# Nanobody mutations against Xanthomonas vasicola filamentous hemagglutinin

Target, filamentous hemagglutinin (possibly a single domain): MDNGGALLAGANFDAHVLGTLTNTGSIAGRQLVSLDAGRIEHLGGRISGNQVALTSASDIDIQGRACER

Starting nanobody: QVQLQESGGGLVQAGSSLRLACAATGSSFSTANMGWYRQAPGKQRGMVAIINSIGRTNYADSVKGRFTISRDNAKNTVYLQMNSLKPEDTATYYCHAIVSTDDYGQLDLLSYWGQGTQVTVSS

Predicted starting complex, target first:
Amino acid sequence: MDNGGALLAGANFDAHVLGTLTNTGSIAGRQLVSLDAGRIEHLGGRISGNQVALTSASDIDIQGRACER
Amino acid sequence: QVQLQESGGGLVQAGSSLRLACAATGSSFSTANMGWYRQAPGKQRGMVAIINSIGRTNYADSVKGRFTISRDNAKNTVYLQMNSLKPEDTATYYCHAIVSTDDYGQLDLLSYWGQGTQVTVSS
Repeated sequence: MDNGGALLAGANFDAHVLGTLTNTGSIAGRQLVSLDAGRIEHLGGRISGNQVALTSASDIDIQGRACER
Repeated sequence: QVQLQESGGGLVQAGSSLRLACAATGSSFSTANMGWYRQAPGKQRGMVAIINSIGRTNYADSVKGRFTISRDNAKNTVYLQMNSLKPEDTATYYCHAIVSTDDYGQLDLLSYWGQGTQVTVSS
């Protein structure tokens, strides 16, 4: 699953991906954003919620704005 | 900024147990997604165990049933209980944290790594 656009949910956003979830766009929920995947790649973009829960069967790779303040 | 300090590594015999700890400073730990990774010489760093911000866990197949990840949010610490250790568990173990920051209403994910703690299991 690749997201380069905007995925918006009202309260909770839940995704369960057997393969790689690649995000370069926006994923948002007002409360919980829960992402379960075989591998998570967040390569820029935004994941927004009161709480963000990430689970992977292998790696979680966060790149992009880590050093930007 | 988040700083991660691993501890609990050492040299043990096969069949022994060790408990690793990773203490986090400088941010809210209760919303962090935490994990343990390991790297042996000549190999790529690999996932060992993950505990996400709501407490759900996952493990590498090679450690299931032997290792347990847990977290203590009051102490900003994540633990890895390693039982029935084998020589192939020998590696440097790294703590990994993914935190959300609030920067004027914009949330970013930030990734932090510890410096590692050595675990050596002899036969």

The site spans target strands bearing the hydrophobic Ile47, Val52, Leu54, Ile60 and Ile62, with charged residues such as Asp36, Arg46 and Arg65 nearby. The nanobody approaches it with all three CDRs and part of its framework. Numbering is sequential along each chain.

All structures here are modeled, and every binding effect is a prediction rather than a measurement. Each round mutates the best design so far, called the template.

## Round 1: D108R

The D108R variant and the template are predicted to bind about equally. The binder's Asp108, in CDR3, forms salt bridges with target Arg46 and Arg65, whereas arginine finds no lasting partner. Neighboring Leu107 gains a backbone hydrogen bond to target Ile47, which may offset the loss. The template stands.

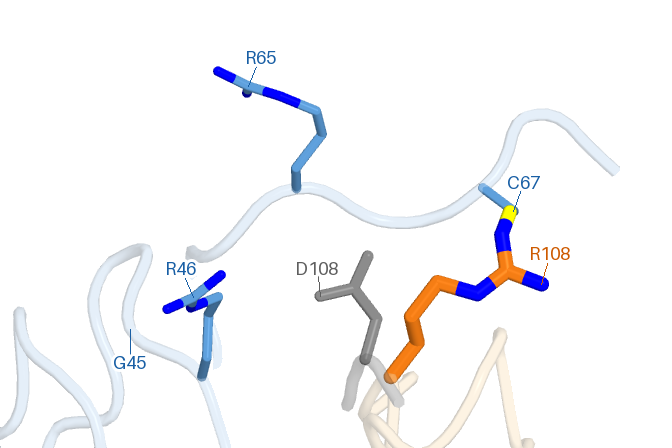
D108R near target Arg46 and Arg65, with the old side chain in gray, the new one in orange and target residues in blue. The close-ups each come from a single predicted structure, whose polar contacts are dashed; a bond that most other predictions lack is treated as absent in the text.

## Round 2: D108A

With D108A, predicted binding stays put. Alanine also gives up both salt bridges, and the binder's Leu107 again bonds to the backbone of target Ile47. The charge pairs appear dispensable, and the template is unchanged.

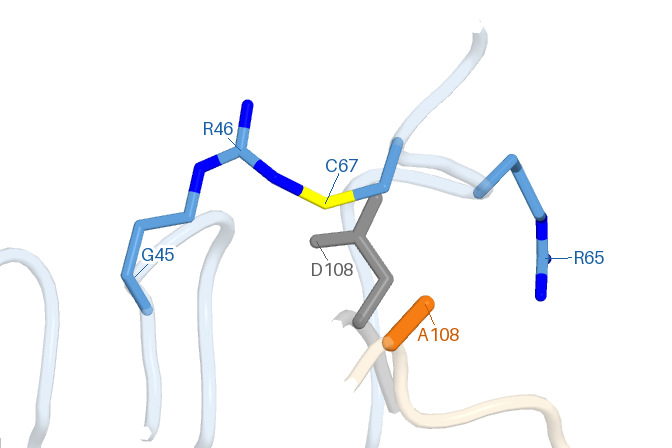
D108A near target Arg46 and Arg65.

## Round 3: N33Y and L109I

N33Y with L109I versus the template: the predicted advantage goes to the template, by a wide margin. The binder's Asn33, in CDR1, hydrogen-bonds to the backbone of target Val52 and Leu54, while its Leu109, in CDR3, nestles among target His42, Ile47, Val52 and Ile62. The variant has no reliable placement. Tyrosine's bulk or isoleucine's different branching could be responsible.

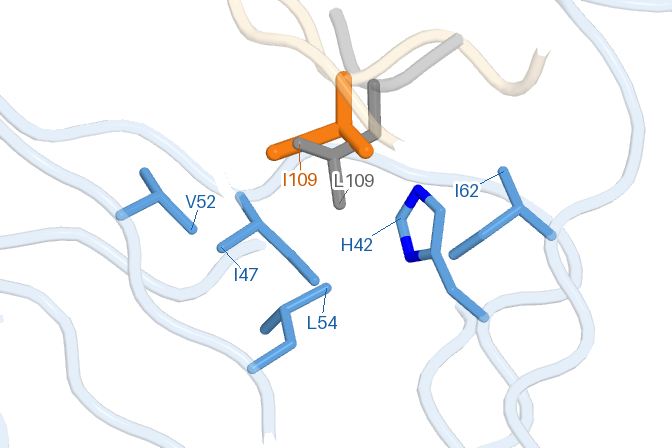
L109I among target His42, Ile47, Val52 and Ile62.

## Round 4: Q106M and D108L

As for Q106M with D108L, predicted binding is essentially unaffected. In CDR3, Met106 still lies against target Arg46 but lacks glutamine's hydrogen bond, and Leu108 only grazes target Arg65. Nonpolar side chains seem tolerated here, but neither is kept.

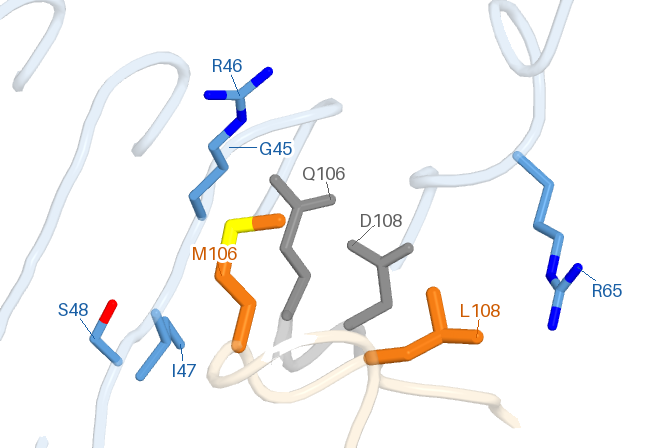
Q106M and D108L near target Arg46 and Arg65.

## Round 5: N52H and D108Y

Here N52H and D108Y are examined, and predicted binding is greatly diminished. The binder's Asn52, in CDR2, rests on target Ala53 and Leu54 and hydrogen-bonds to Thr55. The variant cannot be placed with confidence. Since position 108 has tolerated varied residues, crowding by histidine is the likelier cause, though it is not isolated. Both mutations are dropped.

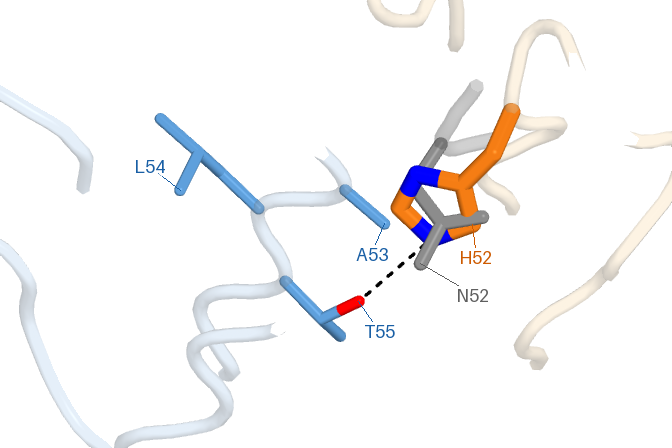
N52H beside target Ala53, Leu54 and Thr55.

## Round 6: Y112W

The Y112W variant is expected to bind much like the template. Tyr112, in CDR3, makes no persistent contact, while the larger tryptophan reaches target Cys67. The added contact brings no evident benefit and is not retained.

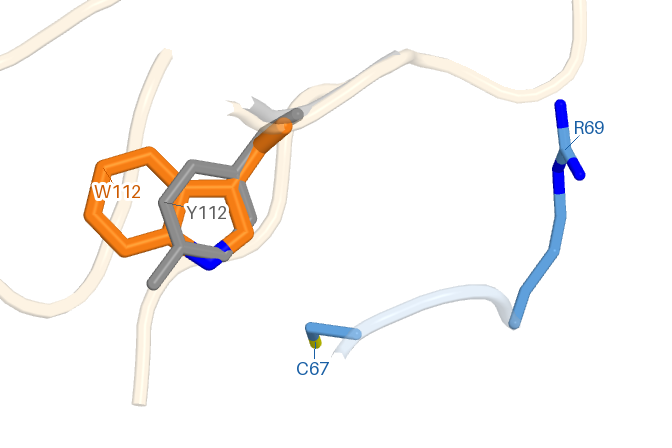
Y112W near target Cys67 and Arg69.

## Round 7: I54L

With I54L, predicted binding goes up. The binder's Ile54, in CDR2, touches target Gln51 and Ala53; leucine keeps Ala53 and trades Gln51 for Leu32. Branching farther from the backbone plausibly lets it reach this more hydrophobic partner. Framework Tyr37 and Met47 also gain hydrogen bonds to target Ile60 and Asp59, respectively. The variant becomes the template.

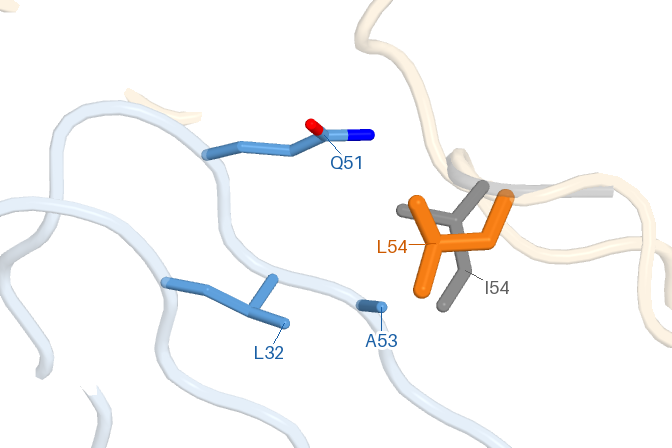
I54L beside target Leu32, Gln51 and Ala53.

## Round 8: N52D and L110D

N52D with L110D versus the template: the variant has the predicted advantage. The binder's Asp52, similar in size to asparagine, stays against target Ala53, Leu54 and Thr55, although its hydrogen bond to Thr55 is gone. In CDR3, Asp110 forms a salt bridge with target Arg69 where leucine had no stable contact. The binder's Arg56 and Asn58 also gain hydrogen bonds to target Ser34 and Thr55, respectively. The credit cannot be divided, and both mutations carry forward.

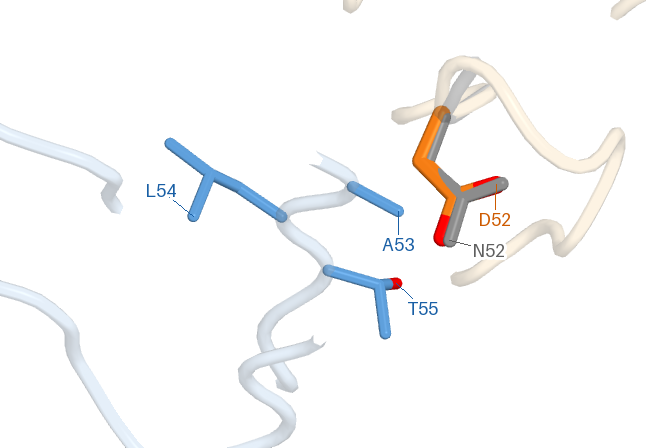
N52D beside target Ala53, Leu54 and Thr55.

## Round 9: L54I and L109N

With L54I and L109N, predicted binding suffers severely, and no dependable pose emerges. The first mutation undoes the change that reached target Leu32; the second puts a polar amide where leucine met target Ile47, Val52 and Ile62. Earlier designs dock with isoleucine at binder position 54, so Asn109 is the stronger suspect. The template stands.

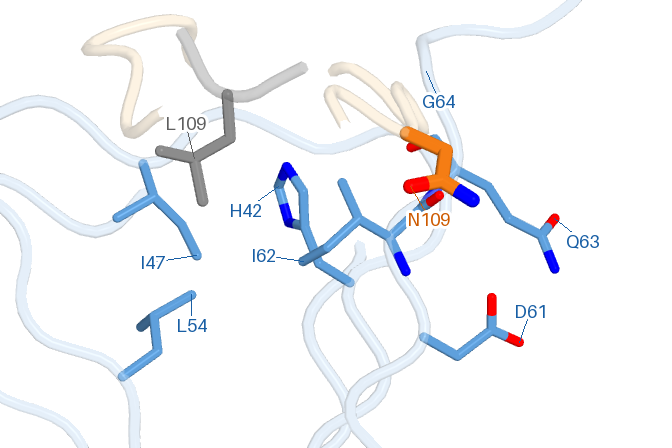
L109N near target His42, Ile47 and Ile62, with the variant overlaid on the template's pose.

## Round 10: Q106L

Q106L is examined alone, and modeled binding is about unchanged. Leucine keeps glutamine's contact with target Arg46 without the hydrogen bond. As in round 4, that bond appears to matter little. The mutation is not adopted.

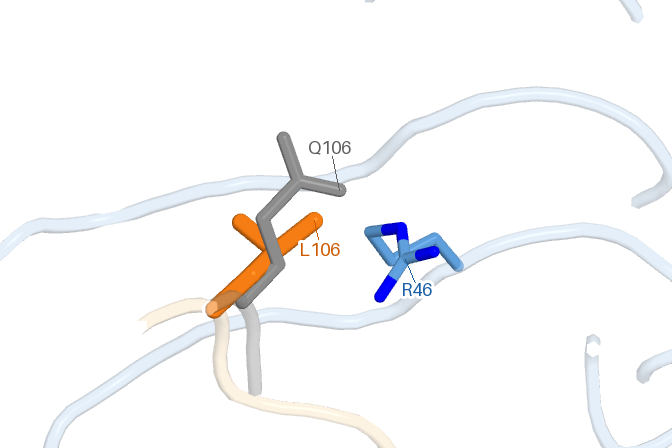
Q106L beside target Arg46.

## Round 11: I98V and L109D

The variant carrying I98V and L109D is predicted to bind far more weakly, and its position on the target is unresolved. The binder's Ile98, in CDR3, covers target Leu54, Ile60 and Ile62. Valine would cover less, and Asp109 would bring a charge into the same hydrophobic patch. Either could hurt, and neither is kept.

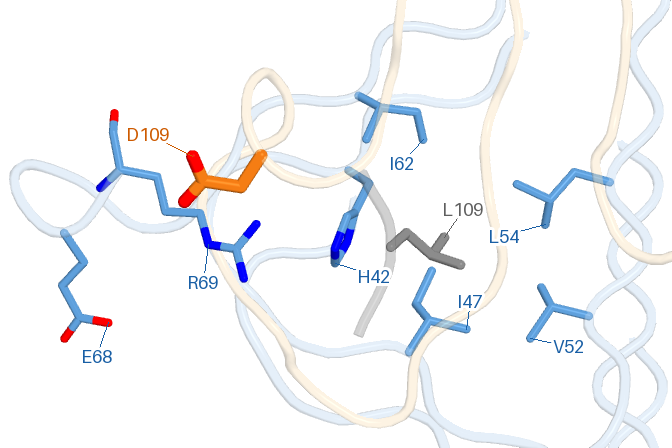
L109D near target Ile47, Val52 and Ile62, with the variant overlaid on the template's pose.

## Round 12: Q106L and D108Y

When Q106L and D108Y are made together, predicted binding rises. The binder's Leu106 stays against target Arg46. Its Asp108, which in this template touches Arg46 and bonds to the backbone of target Ile47, becomes a tyrosine lying against both Arg46 and Arg65. Aromatic rings pair well with arginine's flat, charged group. Q106L alone was neutral, so the gain probably comes from tyrosine or from the combination. Both enter the template.

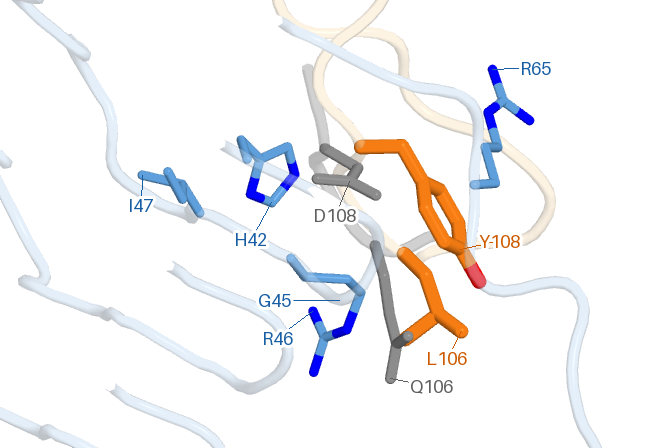
D108Y and Q106L near target Arg46, Ile47 and Arg65.

## Round 13: S111R

S111R versus the template: the prediction strongly favors the template. Ser111, in CDR3, touches target Ile62. Arginine keeps that contact and adds a salt bridge to target Asp61 and a hydrogen bond to the backbone of Ile60. However, framework Met47 loses its hold on target Ala57 and Asp59, suggesting that the long side chain is accommodated at the expense of neighboring contacts.

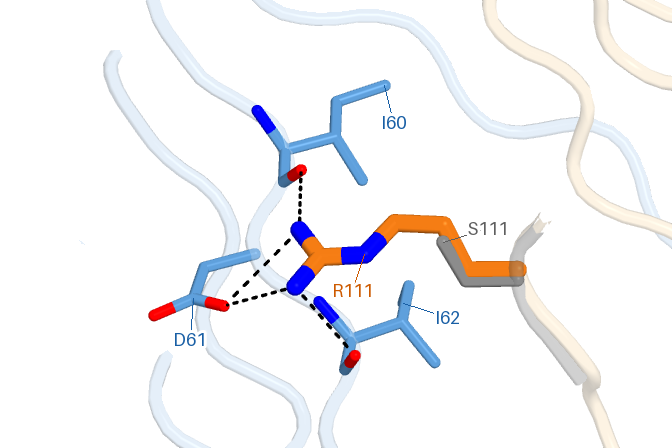
S111R beside target Ile60, Asp61 and Ile62.

## Round 14: L54P and N58H

For L54P with N58H, predicted binding suffers heavily. The binder adopts another pose, in which neither new CDR2 residue keeps a contact. Leucine's contacts with target Leu32 and Ala53 disappear, as do asparagine's hydrogen bonds to target Thr55 and Ser56. Proline may distort the loop, or histidine may fit poorly. Both are discarded.

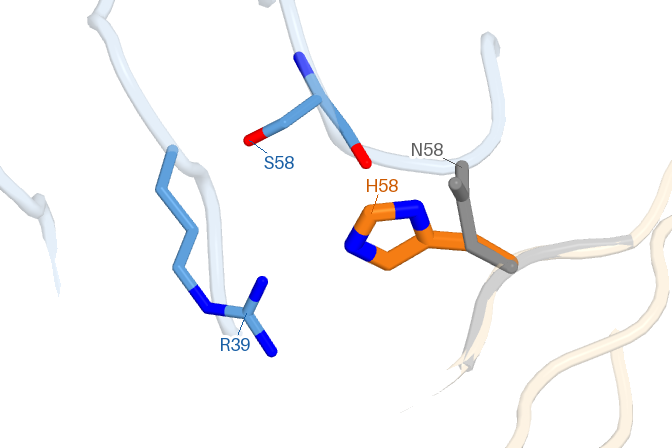
N58H with target Arg39 and Ser58, showing the template overlaid on the variant's pose.

## Round 15: L54F and L106Q

Here L54F and L106Q are examined, and predicted binding is diminished. The binder's Phe54 retains target Leu32 and Ala53 and adds Gln51, while Gln106 restores the hydrogen bond to target Arg46. Yet the binder's Ser53 and Asn58 lose hydrogen bonds to target Gln51 and Thr55, respectively. The bulky ring may displace CDR2, though the reversion could also contribute. The template stands.

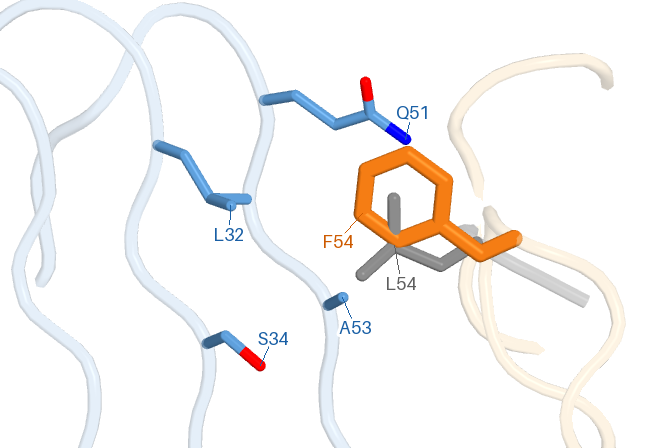
L54F beside target Leu32, Ser34, Gln51 and Ala53.

## Round 16: S100Y and L109T

The S100Y and L109T variant is expected to bind far more weakly than the template, and it yields no trustworthy pose. Ser100, in CDR3, only brushes target Val52, and tyrosine may not fit there. Threonine is shorter and more polar than the leucine that meets target His42, Ile47 and Ile62. The effects cannot be separated, and both mutations are dropped.

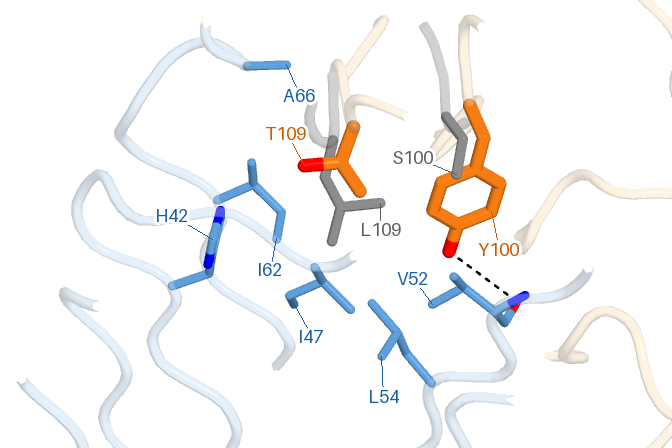
L109T and S100Y near target His42, Ile47, Val52 and Ile62.

## Round 17: N33I and D110E

With N33I and D110E, predicted binding falls sharply, and the docking becomes uncertain. Isoleucine cannot reproduce the side-chain hydrogen bonds from the binder's Asn33 to the backbone of target Val52 and Leu54. Glutamate keeps the charge of Asp110, which now pairs with target Arg65, so losing Asn33 seems the likelier cause. Neither mutation is kept.

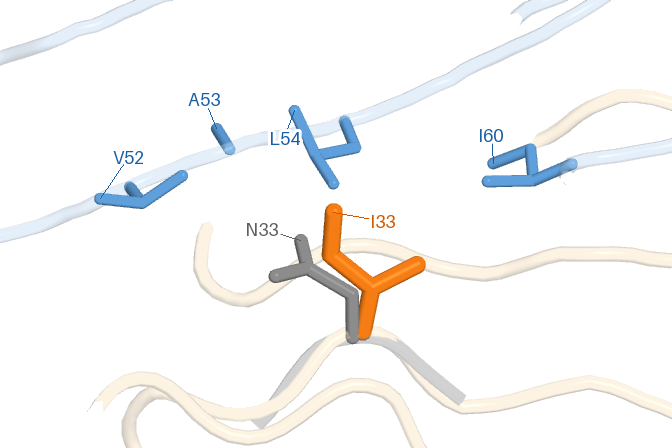
N33I near target Val52, Ala53 and Leu54, with the variant overlaid on the template's pose.

## Round 18: R56Y

R56Y versus the template: the template holds a large predicted advantage. The binder's Arg56, in CDR2, hydrogen-bonds to target Ser34 and lies against Thr55. With tyrosine the binder docks differently, and the ring only skims target Ile60 and Arg65. Arginine's long, polar side chain apparently helps to hold the original orientation.

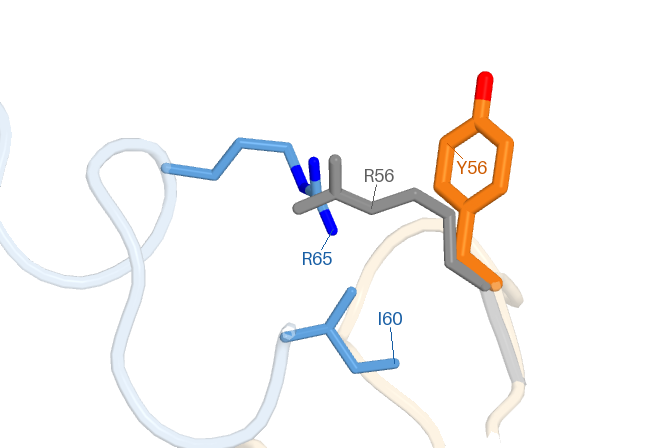
R56Y with target Ile60 and Arg65, showing the template overlaid on the variant's pose.

## Round 19: I50F and Y108A

With I50F and Y108A, predicted binding suffers greatly. In CDR2, Phe50 extends isoleucine's contact with target Ile60 to Ser56 and Asp59, but the binder shifts and framework Met47 loses target Ala57 and Asp59. Ala108 gives up both target arginines and only grazes Ile47. Crowding at position 50 and loss of the tyrosine may both contribute. The template stands.

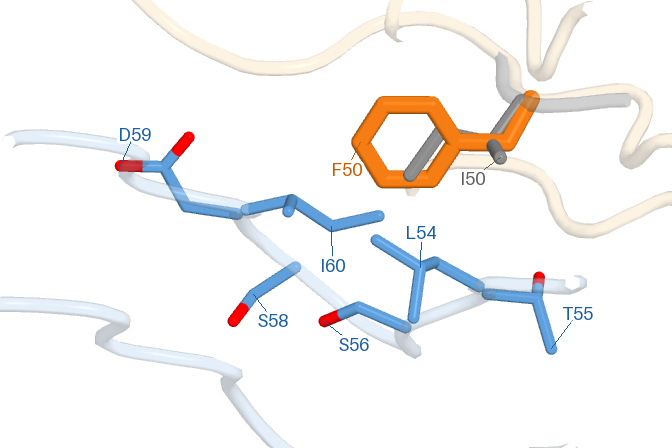
I50F near target Ser56, Asp59 and Ile60.

## Final design

The best design is the round 12 variant: QVQLQESGGGLVQAGSSLRLACAATGSSFSTANMGWYRQAPGKQRGMVAIIDSLGRTNYADSVKGRFTISRDNAKNTVYLQMNSLKPEDTATYYCHAIVSTDDYGLLYLDSYWGQGTQVTVSS

It carries N52D, I54L, Q106L, D108Y and L110D. It is predicted to bind far better than the starting nanobody, with moderate confidence in the modeled interface.

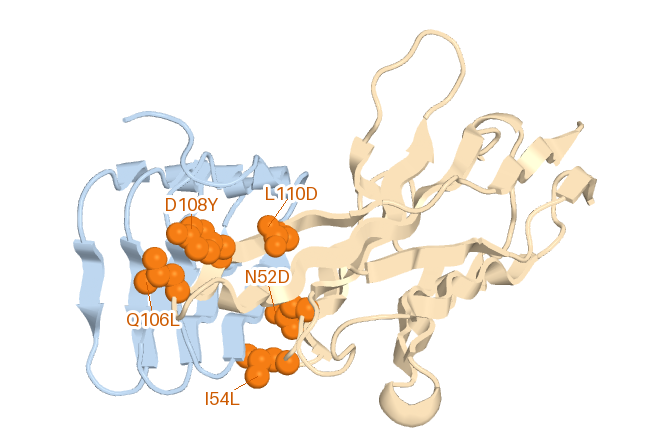
The final complex, with the target in pale blue, the binder in pale orange and side chains that differ from the start as orange spheres.

## What the target wants

The predictions favor aliphatic side chains over the target's hydrophobic patch: binder Ile50, Ile98 and Leu109 against target Ile47, Leu54, Ile60 and Ile62. Every replacement of Leu109, even isoleucine, accompanies a large predicted loss, although each comes with a second mutation.

Along the target strands, they favor compact polar residues at binder positions 33, 52, 53 and 58, Arg56 reaching target Ser34, and leucine at binder position 54 reaching target Leu32. Near the target's arginines, the preferred combination is Leu106, Tyr108 and Asp110, though positions 106 and 108 tolerate several alternatives.

The models argue against polar residues at binder position 109, tyrosine at 56 and arginine at 111. With less certainty, they disfavor replacing Asn33 or putting rings at positions 50, 52, 54, 58 and 100. Added contacts appear to be worth little when they cost the CDR2 hydrogen bonds or the hold of framework Met47 on the target loop from Ala57 to Asp59.